Side-chain recognition between a minibinder and an Acropora DED domain-containing protein

The target is a DED domain-containing protein from Acropora, possibly a single domain of it: MSEVTYNDLLYRISKRIDKINALEHVLYVCRGKLPHGASDTIRDTRSLFEKLEESNYLGVGSLRVLKDVLKALKEWDLHEKVENFERLRGEYEKLRETVIRVLEELNDMERLKSAVGKRKIPKERKNDVRSLVNVLRTDCLDLFRGIFTELNNDELRTALEKYQNRRTQYEACEKEEGSLVT

The starting design is a minibinder of 65 residues: QAEFTEEDEDELEEILYEDELLEEEIEAQAPYLSEEQIEYFRSRRRRRRRRRIRRVLRRVLLRRR

Co-folded model of the target and the binder:
Amino acid sequence: MSEVTYNDLLYRISKRIDKINALEHVLYVCRGKLPHGASDTIRDTRSLFEKLEESNYLGVGSLRVLKDVLKALKEWDLHEKVENFERLRGEYEKLRETVIRVLEELNDMERLKSAVGKRKIPKERKNDVRSLVNVLRTDCLDLFRGIFTELNNDELRTALEKYQNRRTQYEACEKEEGSLVT
Amino acid sequence: QAEFTEEDEDELEEILYEDELLEEEIEAQAPYLSEEQIEYFRSRRRRRRRRRIRRVLRRVLLRRR
């Protein structure tokens, strides 16, 4: 799952909140999740999100605070975008588990290491398929493309297509929301 | 030296690898991003790297009895 996609979600939400001057309202909504007095030092939504991340209320896997904020502001389009991001994340996790299972069944770590080549990956991550796939993240899809093509695995092809379709749907919503030129 | 284990060094290598991947992704998207977006993404990358390194260093310091 791309970190840039998560960062872009936060960027767009922060810009909207700042544009409509809703920071004080949002600080009130989040008051139970902030250290006492922290709201006096927060000057923009970006800084608020950093505090929420430091306190573990916000992260790529924990977006409820964003949905609560967007619901309070009645920003239903952005609320839907967060839900679509969660669906994309879920589909990526399914794809990752399918990749891991298929490559474990292949049982050829030397072939995987050869495909990785000279990339500077921690050596302990090359000892098993799960660790290798987890550190490579989406790069494994390109690096192992030749292996996937030779395996011709229907389950993996279906999982990849589902993920790519969900990503395309997510990006279509993004373009519809973000394209304002005056 | 005696305070840094092989596990600590491996974790630092992983942090640096993931940081490089994020920067490569930002650079690939840069032609399609505003300067403000690029700065924001890079700021978040640096903050994530700093936080993860600090966690390793705190663990090393707590081990020095």

However plausible they seem, the structures and binding effects described here are computed predictions, and none has been measured.

The first variant changes R to K at position 47, in the binder's second helix, and predicted binding is about the same. R47 lies against the target's E50 and forms a salt bridge with E54, whereas lysine both touches E50 and pairs with it. Either cation apparently finds a partner on this acidic surface. The starting design remains the template, the best design so far and the one on which each variant is built and judged.

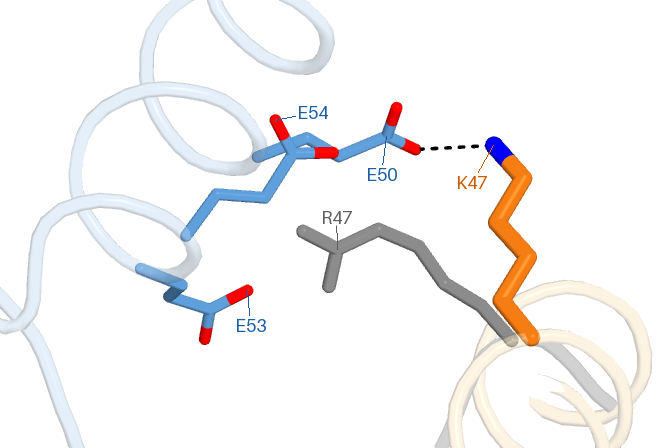
R to K at position 47 near target E50, E53 and E54, with the old side chain gray, the new one orange and the target's residues blue. The close-ups each come from a single predicted structure, whose polar contacts are dashed; some don't hold up in repeat predictions, and the text doesn't count them.

Changing R to Y at position 44, in the same helix, makes predicted binding weaker. The arginine rests on the target's N7, hydrogen-bonds to it and forms a salt bridge with E53. Tyrosine cannot supply that positive charge, but the variant's placement on the target is too uncertain to show what the ring does instead.

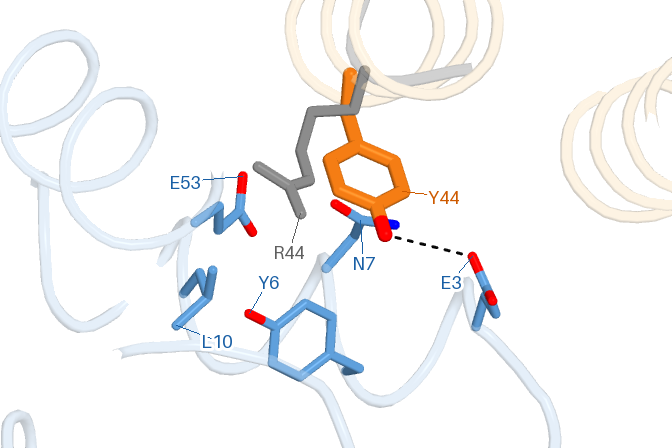
R to Y at position 44, with target N7, L10 and E53.

With Y to V at position 17, in the first helix, computed binding hardly moves. Tyrosine lies across the target's K120, I121 and V135; the smaller valine keeps K120 and I121 but exchanges V135 for P122. Salt bridges also appear from binder D10, E18 and E20 to target K123, R125 and K120, respectively. These may offset the lost ring surface, and the template keeps its tyrosine.

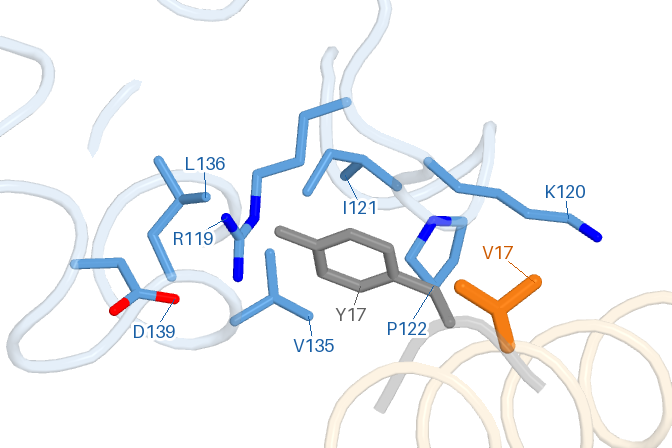
Y to V at position 17, with target K120, I121, P122 and V135.

The mutation of R to F at position 44 sends computed binding sharply down. Phenylalanine offers neither a hydrogen bond for the target's N7 nor a charge for E53, and the model again fails to settle on a bound arrangement. Together with the tyrosine result, this suggests that aromatic bulk is a poor substitute for arginine's polar, charged tip.

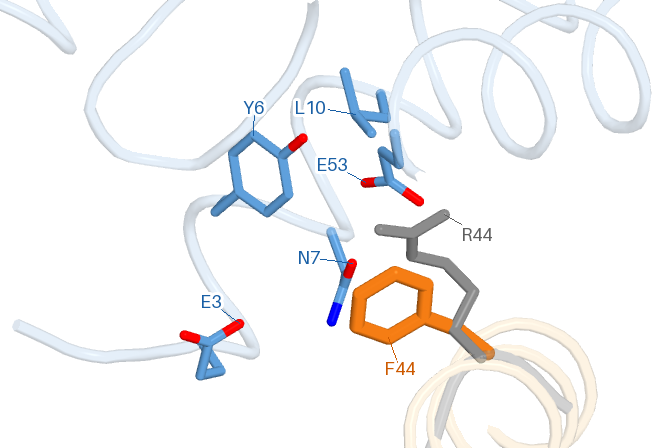
R to F at position 44, with target N7, L10 and E53.

Predicted binding is essentially unchanged by L to Y at position 22, in the first helix. Leucine touches the target's E3, while tyrosine also reaches V4 and hydrogen-bonds to N7. Elsewhere, binder E6 and E18 pair with target K123 and R137, and binder R47 loses its bridge to E54. The added contacts bring no net benefit, so leucine stays.

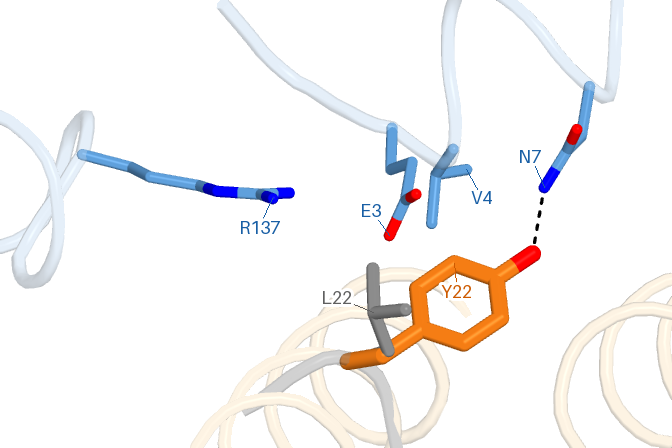
L to Y at position 22, with target E3, V4 and N7.

Computed binding goes down with E to Y at position 36, in the second helix. The glutamate lies against the target's Y11, hydrogen-bonds to it and forms a salt bridge with K15. A neutral tyrosine cannot replace that ion pair, which is a plausible cause, although no reliable bound structure emerges to support it.

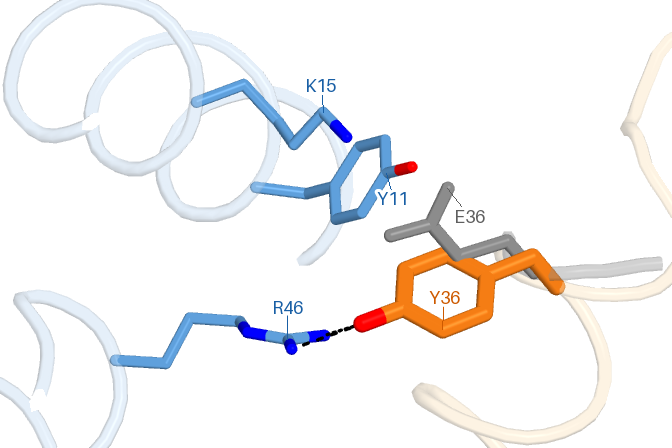
E to Y at position 36, with target Y11, K15 and R46.

Changing Y to W at position 40, also in the second helix, makes predicted binding much stronger. Tyrosine sits against the target's Y11 and R46, and tryptophan holds both while extending to L10. Its larger ring probably buries more of this patch, where aromatic, aliphatic and cationic side chains all suit an indole. Other contacts adjust: binder E25 gains a hydrogen bond to the backbone of target E3, binder R44 leans on R46 in place of N7, and binder R47 leaves E54 and approaches the like-charged R46. This variant becomes the template.

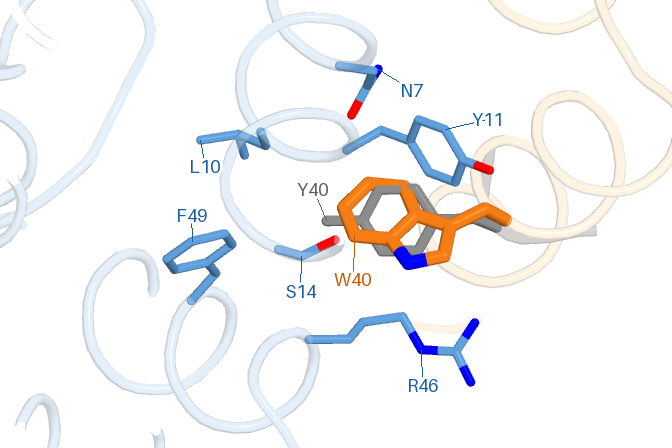
Y to W at position 40, with target L10, Y11 and R46.

On this template, R to D at position 44 leaves predicted binding far weaker. The arginine still hydrogen-bonds to the target's N7 and pairs with E53. Aspartate is shorter and oppositely charged, so it would be expected to repel E53, though the variant has no dependable modelled position in which to check this.

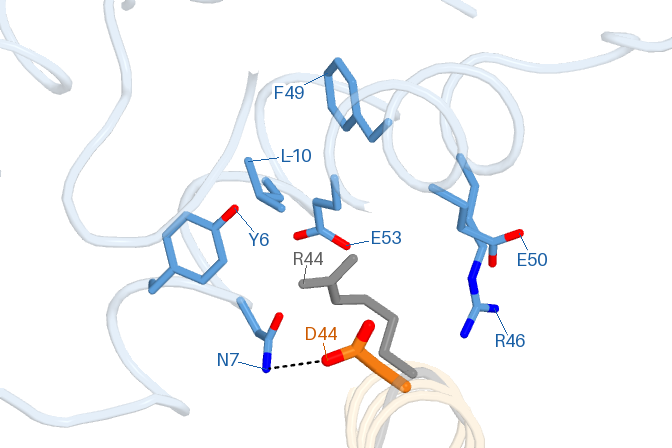
R to D at position 44, with target N7, R46 and E53.

The next variant combines E to H at position 14 with E to S at position 25, both in the first helix, and computed binding goes down steeply. E14 forms a salt bridge with the target's R125, despite lying near the like-charged E124; histidine merely rests on R125 and V135. E25 lies against the target's S2 and V4 and hydrogen-bonds to S2 and the E3 backbone, whereas serine only grazes V4. Binder Y17 also loses touch with P122. Both mutations remove polar interactions, and their shares of the loss cannot be separated.

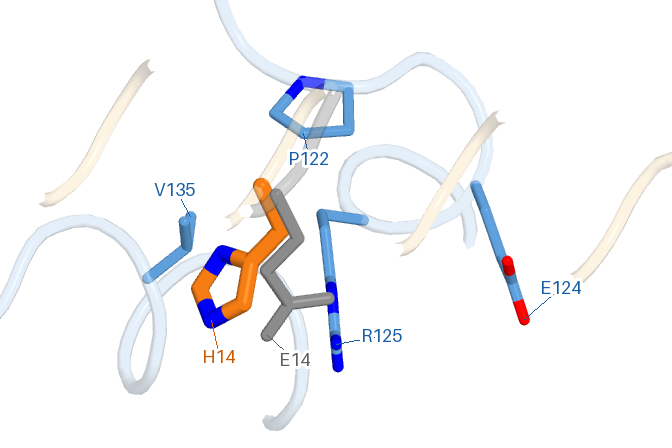
E to H at position 14, with target E124, R125 and V135.

R to K at position 48, in the second helix, makes no appreciable difference to predicted binding. In the current template the arginine forms a salt bridge with the target's E3, and lysine does the same. Positive charge on a long side chain seems sufficient for this contact, and the arginine is retained.

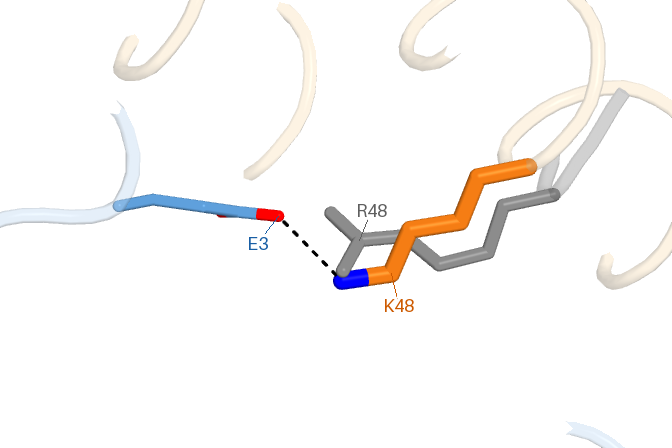
R to K at position 48, with target E3.

Much weaker predicted binding follows from E to I at position 36. Isoleucine still touches the target's Y11, but glutamate's hydrogen bond to that residue and its salt bridge with K15 are gone. Since tyrosine also does worse here, the likely requirement is the carboxylate, for which nonpolar contact does not compensate.

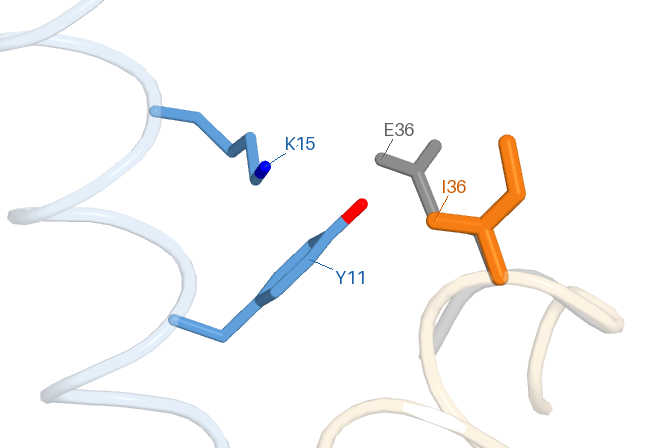
E to I at position 36, with target Y11 and K15.

With R to I at position 44, computed binding drops a long way. The short, branched side chain only brushes the target's N7 and L10, giving up the hydrogen bond to N7 and the bridge to E53. Binder W40 gains contact with F49 and binder R48 hydrogen-bonds to N7, while binder R51 loses its bridge to E54. Aromatic, acidic and aliphatic replacements all fall short, which points to arginine's combination of reach, hydrogen bonding and positive charge.

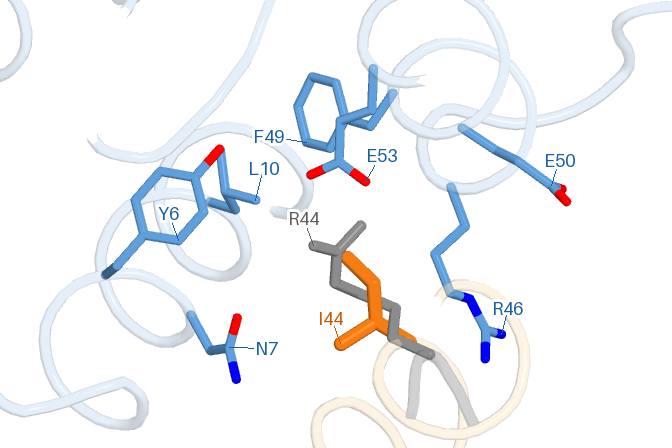
R to I at position 44, with target N7, L10 and E53.

Pairing E to K at position 24, in the first helix, with W to Y at position 40 makes predicted binding far weaker. E24 forms a salt bridge with the target's R119 while sitting near the acidic D139; lysine finds no lasting partner. Tyrosine at 40 keeps Y11 and R46 but gives up L10, and binder Y17 shifts from K120 and P122 toward L136. Because position 40 has already been changed alone, losing tryptophan could explain much of the decline. The cost of the charge reversal remains unknown.

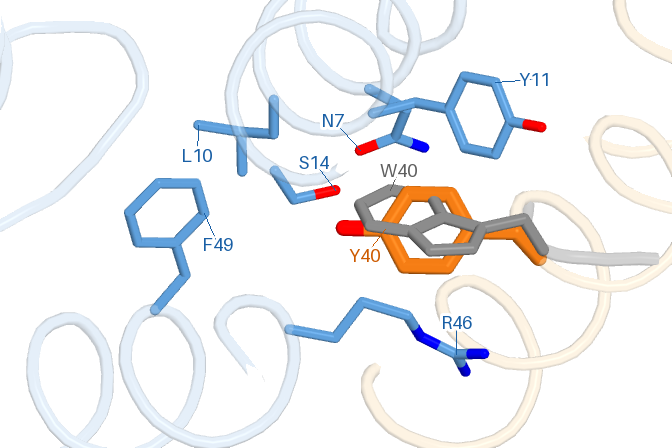
W to Y at position 40, with target L10, Y11 and R46.

Computed binding goes down markedly for Q to T at position 37, in the second helix. Glutamine hydrogen-bonds to the target's D8 while lying against Y11. Threonine is polar too, but may be too short to do both, and its branching is less suited to a helix. These explanations are tentative, since the variant cannot be placed on the target with confidence.

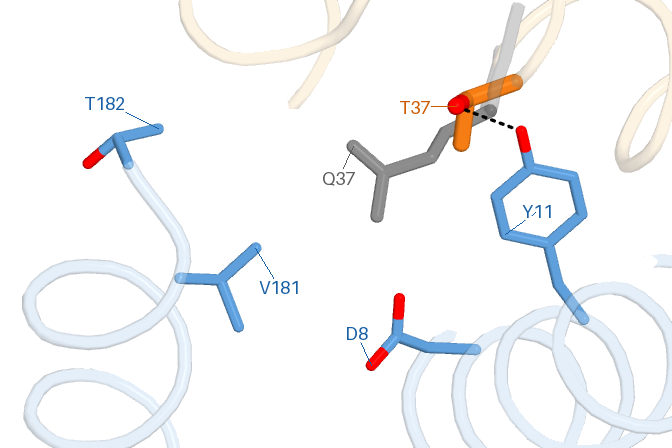
Q to T at position 37, with target D8 and Y11.

Changing Y to F at position 17 makes predicted binding stronger. In the template, tyrosine touches the target's R119, K120, I121, P122 and V135, and phenylalanine keeps all but R119. Binder R48 also loses its bridge to E3, so the contacts alone do not explain the gain. Possibly this largely nonpolar patch favors a full ring without a hydroxyl to desolvate, which would fit valine only matching tyrosine earlier. F17 is carried forward with W40.

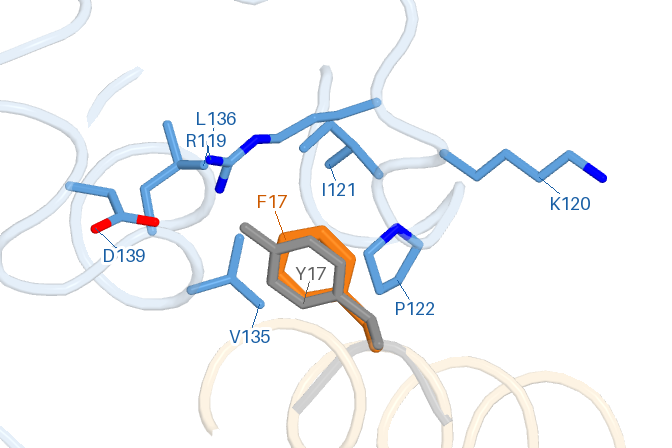
Y to F at position 17, with target K120, I121, P122 and V135.

For E to N at position 6, in the first helix, computed binding stays roughly level. Glutamate lies near the like-charged E124 of the target, while asparagine has no persistent contact. Binder E13 gains a bridge to K123 and binder R48 recovers E3, yet neither these nor the removal of a possible repulsion brings a clear benefit. The template is unchanged.

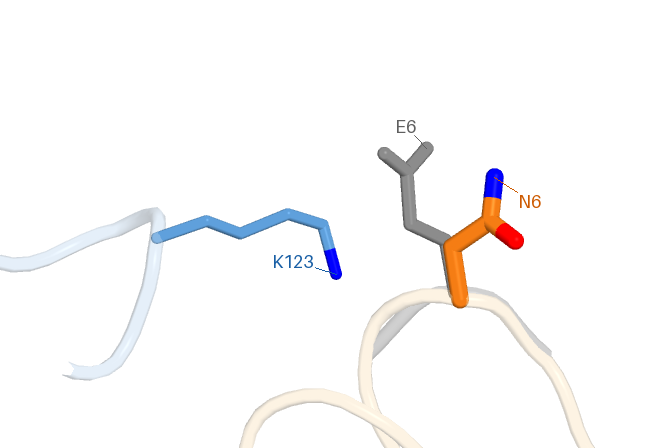
E to N at position 6, with target K123.

Computed binding goes up when A to L at position 2 accompanies E to Q at position 18. Position 2, in the binder's opening loop, has no consistent contact with the target in either form. At position 18, in the first helix, a salt bridge to the target's R137 becomes a hydrogen bond, and binder R48 regains its bridge to E3. A neutral amide may be cheaper to bury than a carboxylate, but the contacts give no clear explanation and neither mutation is tested alone. Both enter the template.

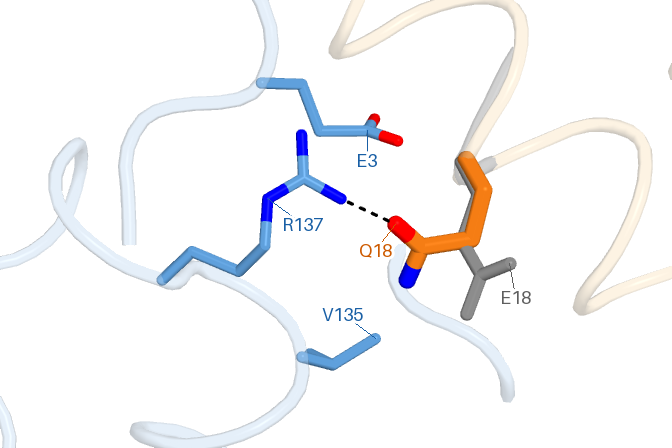
E to Q at position 18, with target E3, V135 and R137.

A variant with L to I at position 21 and E to S at position 25, both in the first helix, shows weaker predicted binding. Leucine fits against the target's L136, R137 and D139, whereas isoleucine, branched nearer the backbone, only skims R119 and D139. Serine again scarcely reaches V4, losing glutamate's hydrogen bonds to S2 and the backbone of E3 and V4. Both variants containing S25 do worse, which casts suspicion on it without isolating its effect. The template stands.

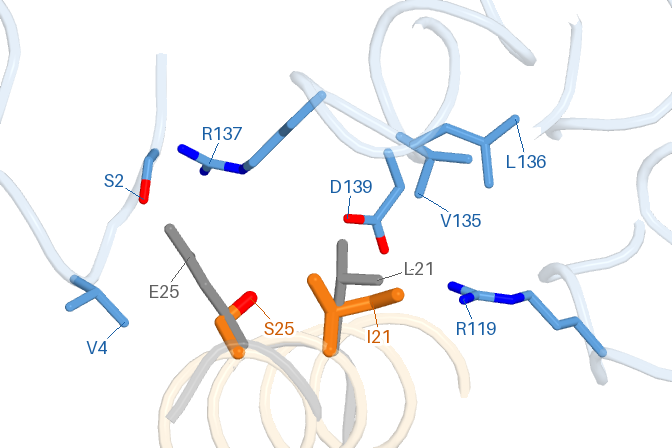
L to I at position 21 and E to S at position 25, with target S2, V4, L136, R137 and D139.

The best design overall carries L2, F17, Q18 and W40, with a confidently modelled interface and much stronger predicted binding than the start: QLEFTEEDEDELEEILFQDELLEEEIEAQAPYLSEEQIEWFRSRRRRRRRRRIRRVLRRVLLRRR

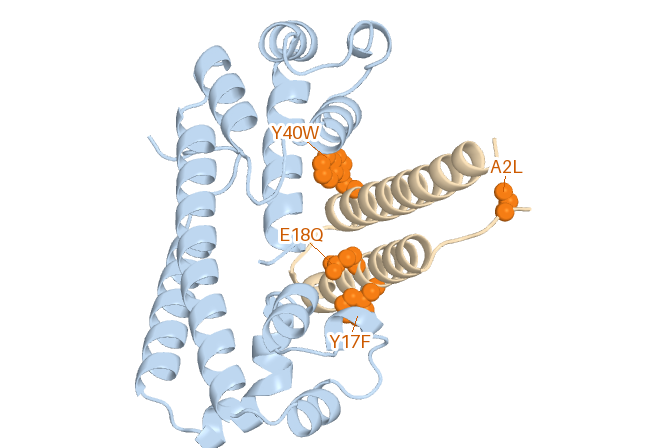
The final complex, with the target pale blue, the binder pale orange and the side chains that differ from the start as orange spheres.

Against this target, the predictions favor an aromatic anchor on each binder helix: tryptophan at 40, spanning the target's L10, Y11 and R46, and phenylalanine at 17, on the patch formed by K120, I121, P122 and V135. Around W40 they favor long polar side chains matched to their partners, namely arginine at 44 for the target's N7 and E53, glutamate at 36 for Y11 and K15, and glutamine at 37 for D8 and Y11.

Evidence from paired mutations is less certain, but supports keeping binder E14 for target R125, L21 against L136 and R137, E24 for R119, and E25 for S2 and the adjoining backbone. Binder Q18, facing R137, is favored in company with L2. Positions 47 and 48 accept lysine as readily as arginine, and positions 6 and 22 tolerate the substitutions tried. What the predictions discourage is returning to the smaller tyrosine ring at 40, shortening the side chain at 37, or exchanging the charged groups at 36 and 44 for aromatic or aliphatic ones or, at 44, for the opposite charge.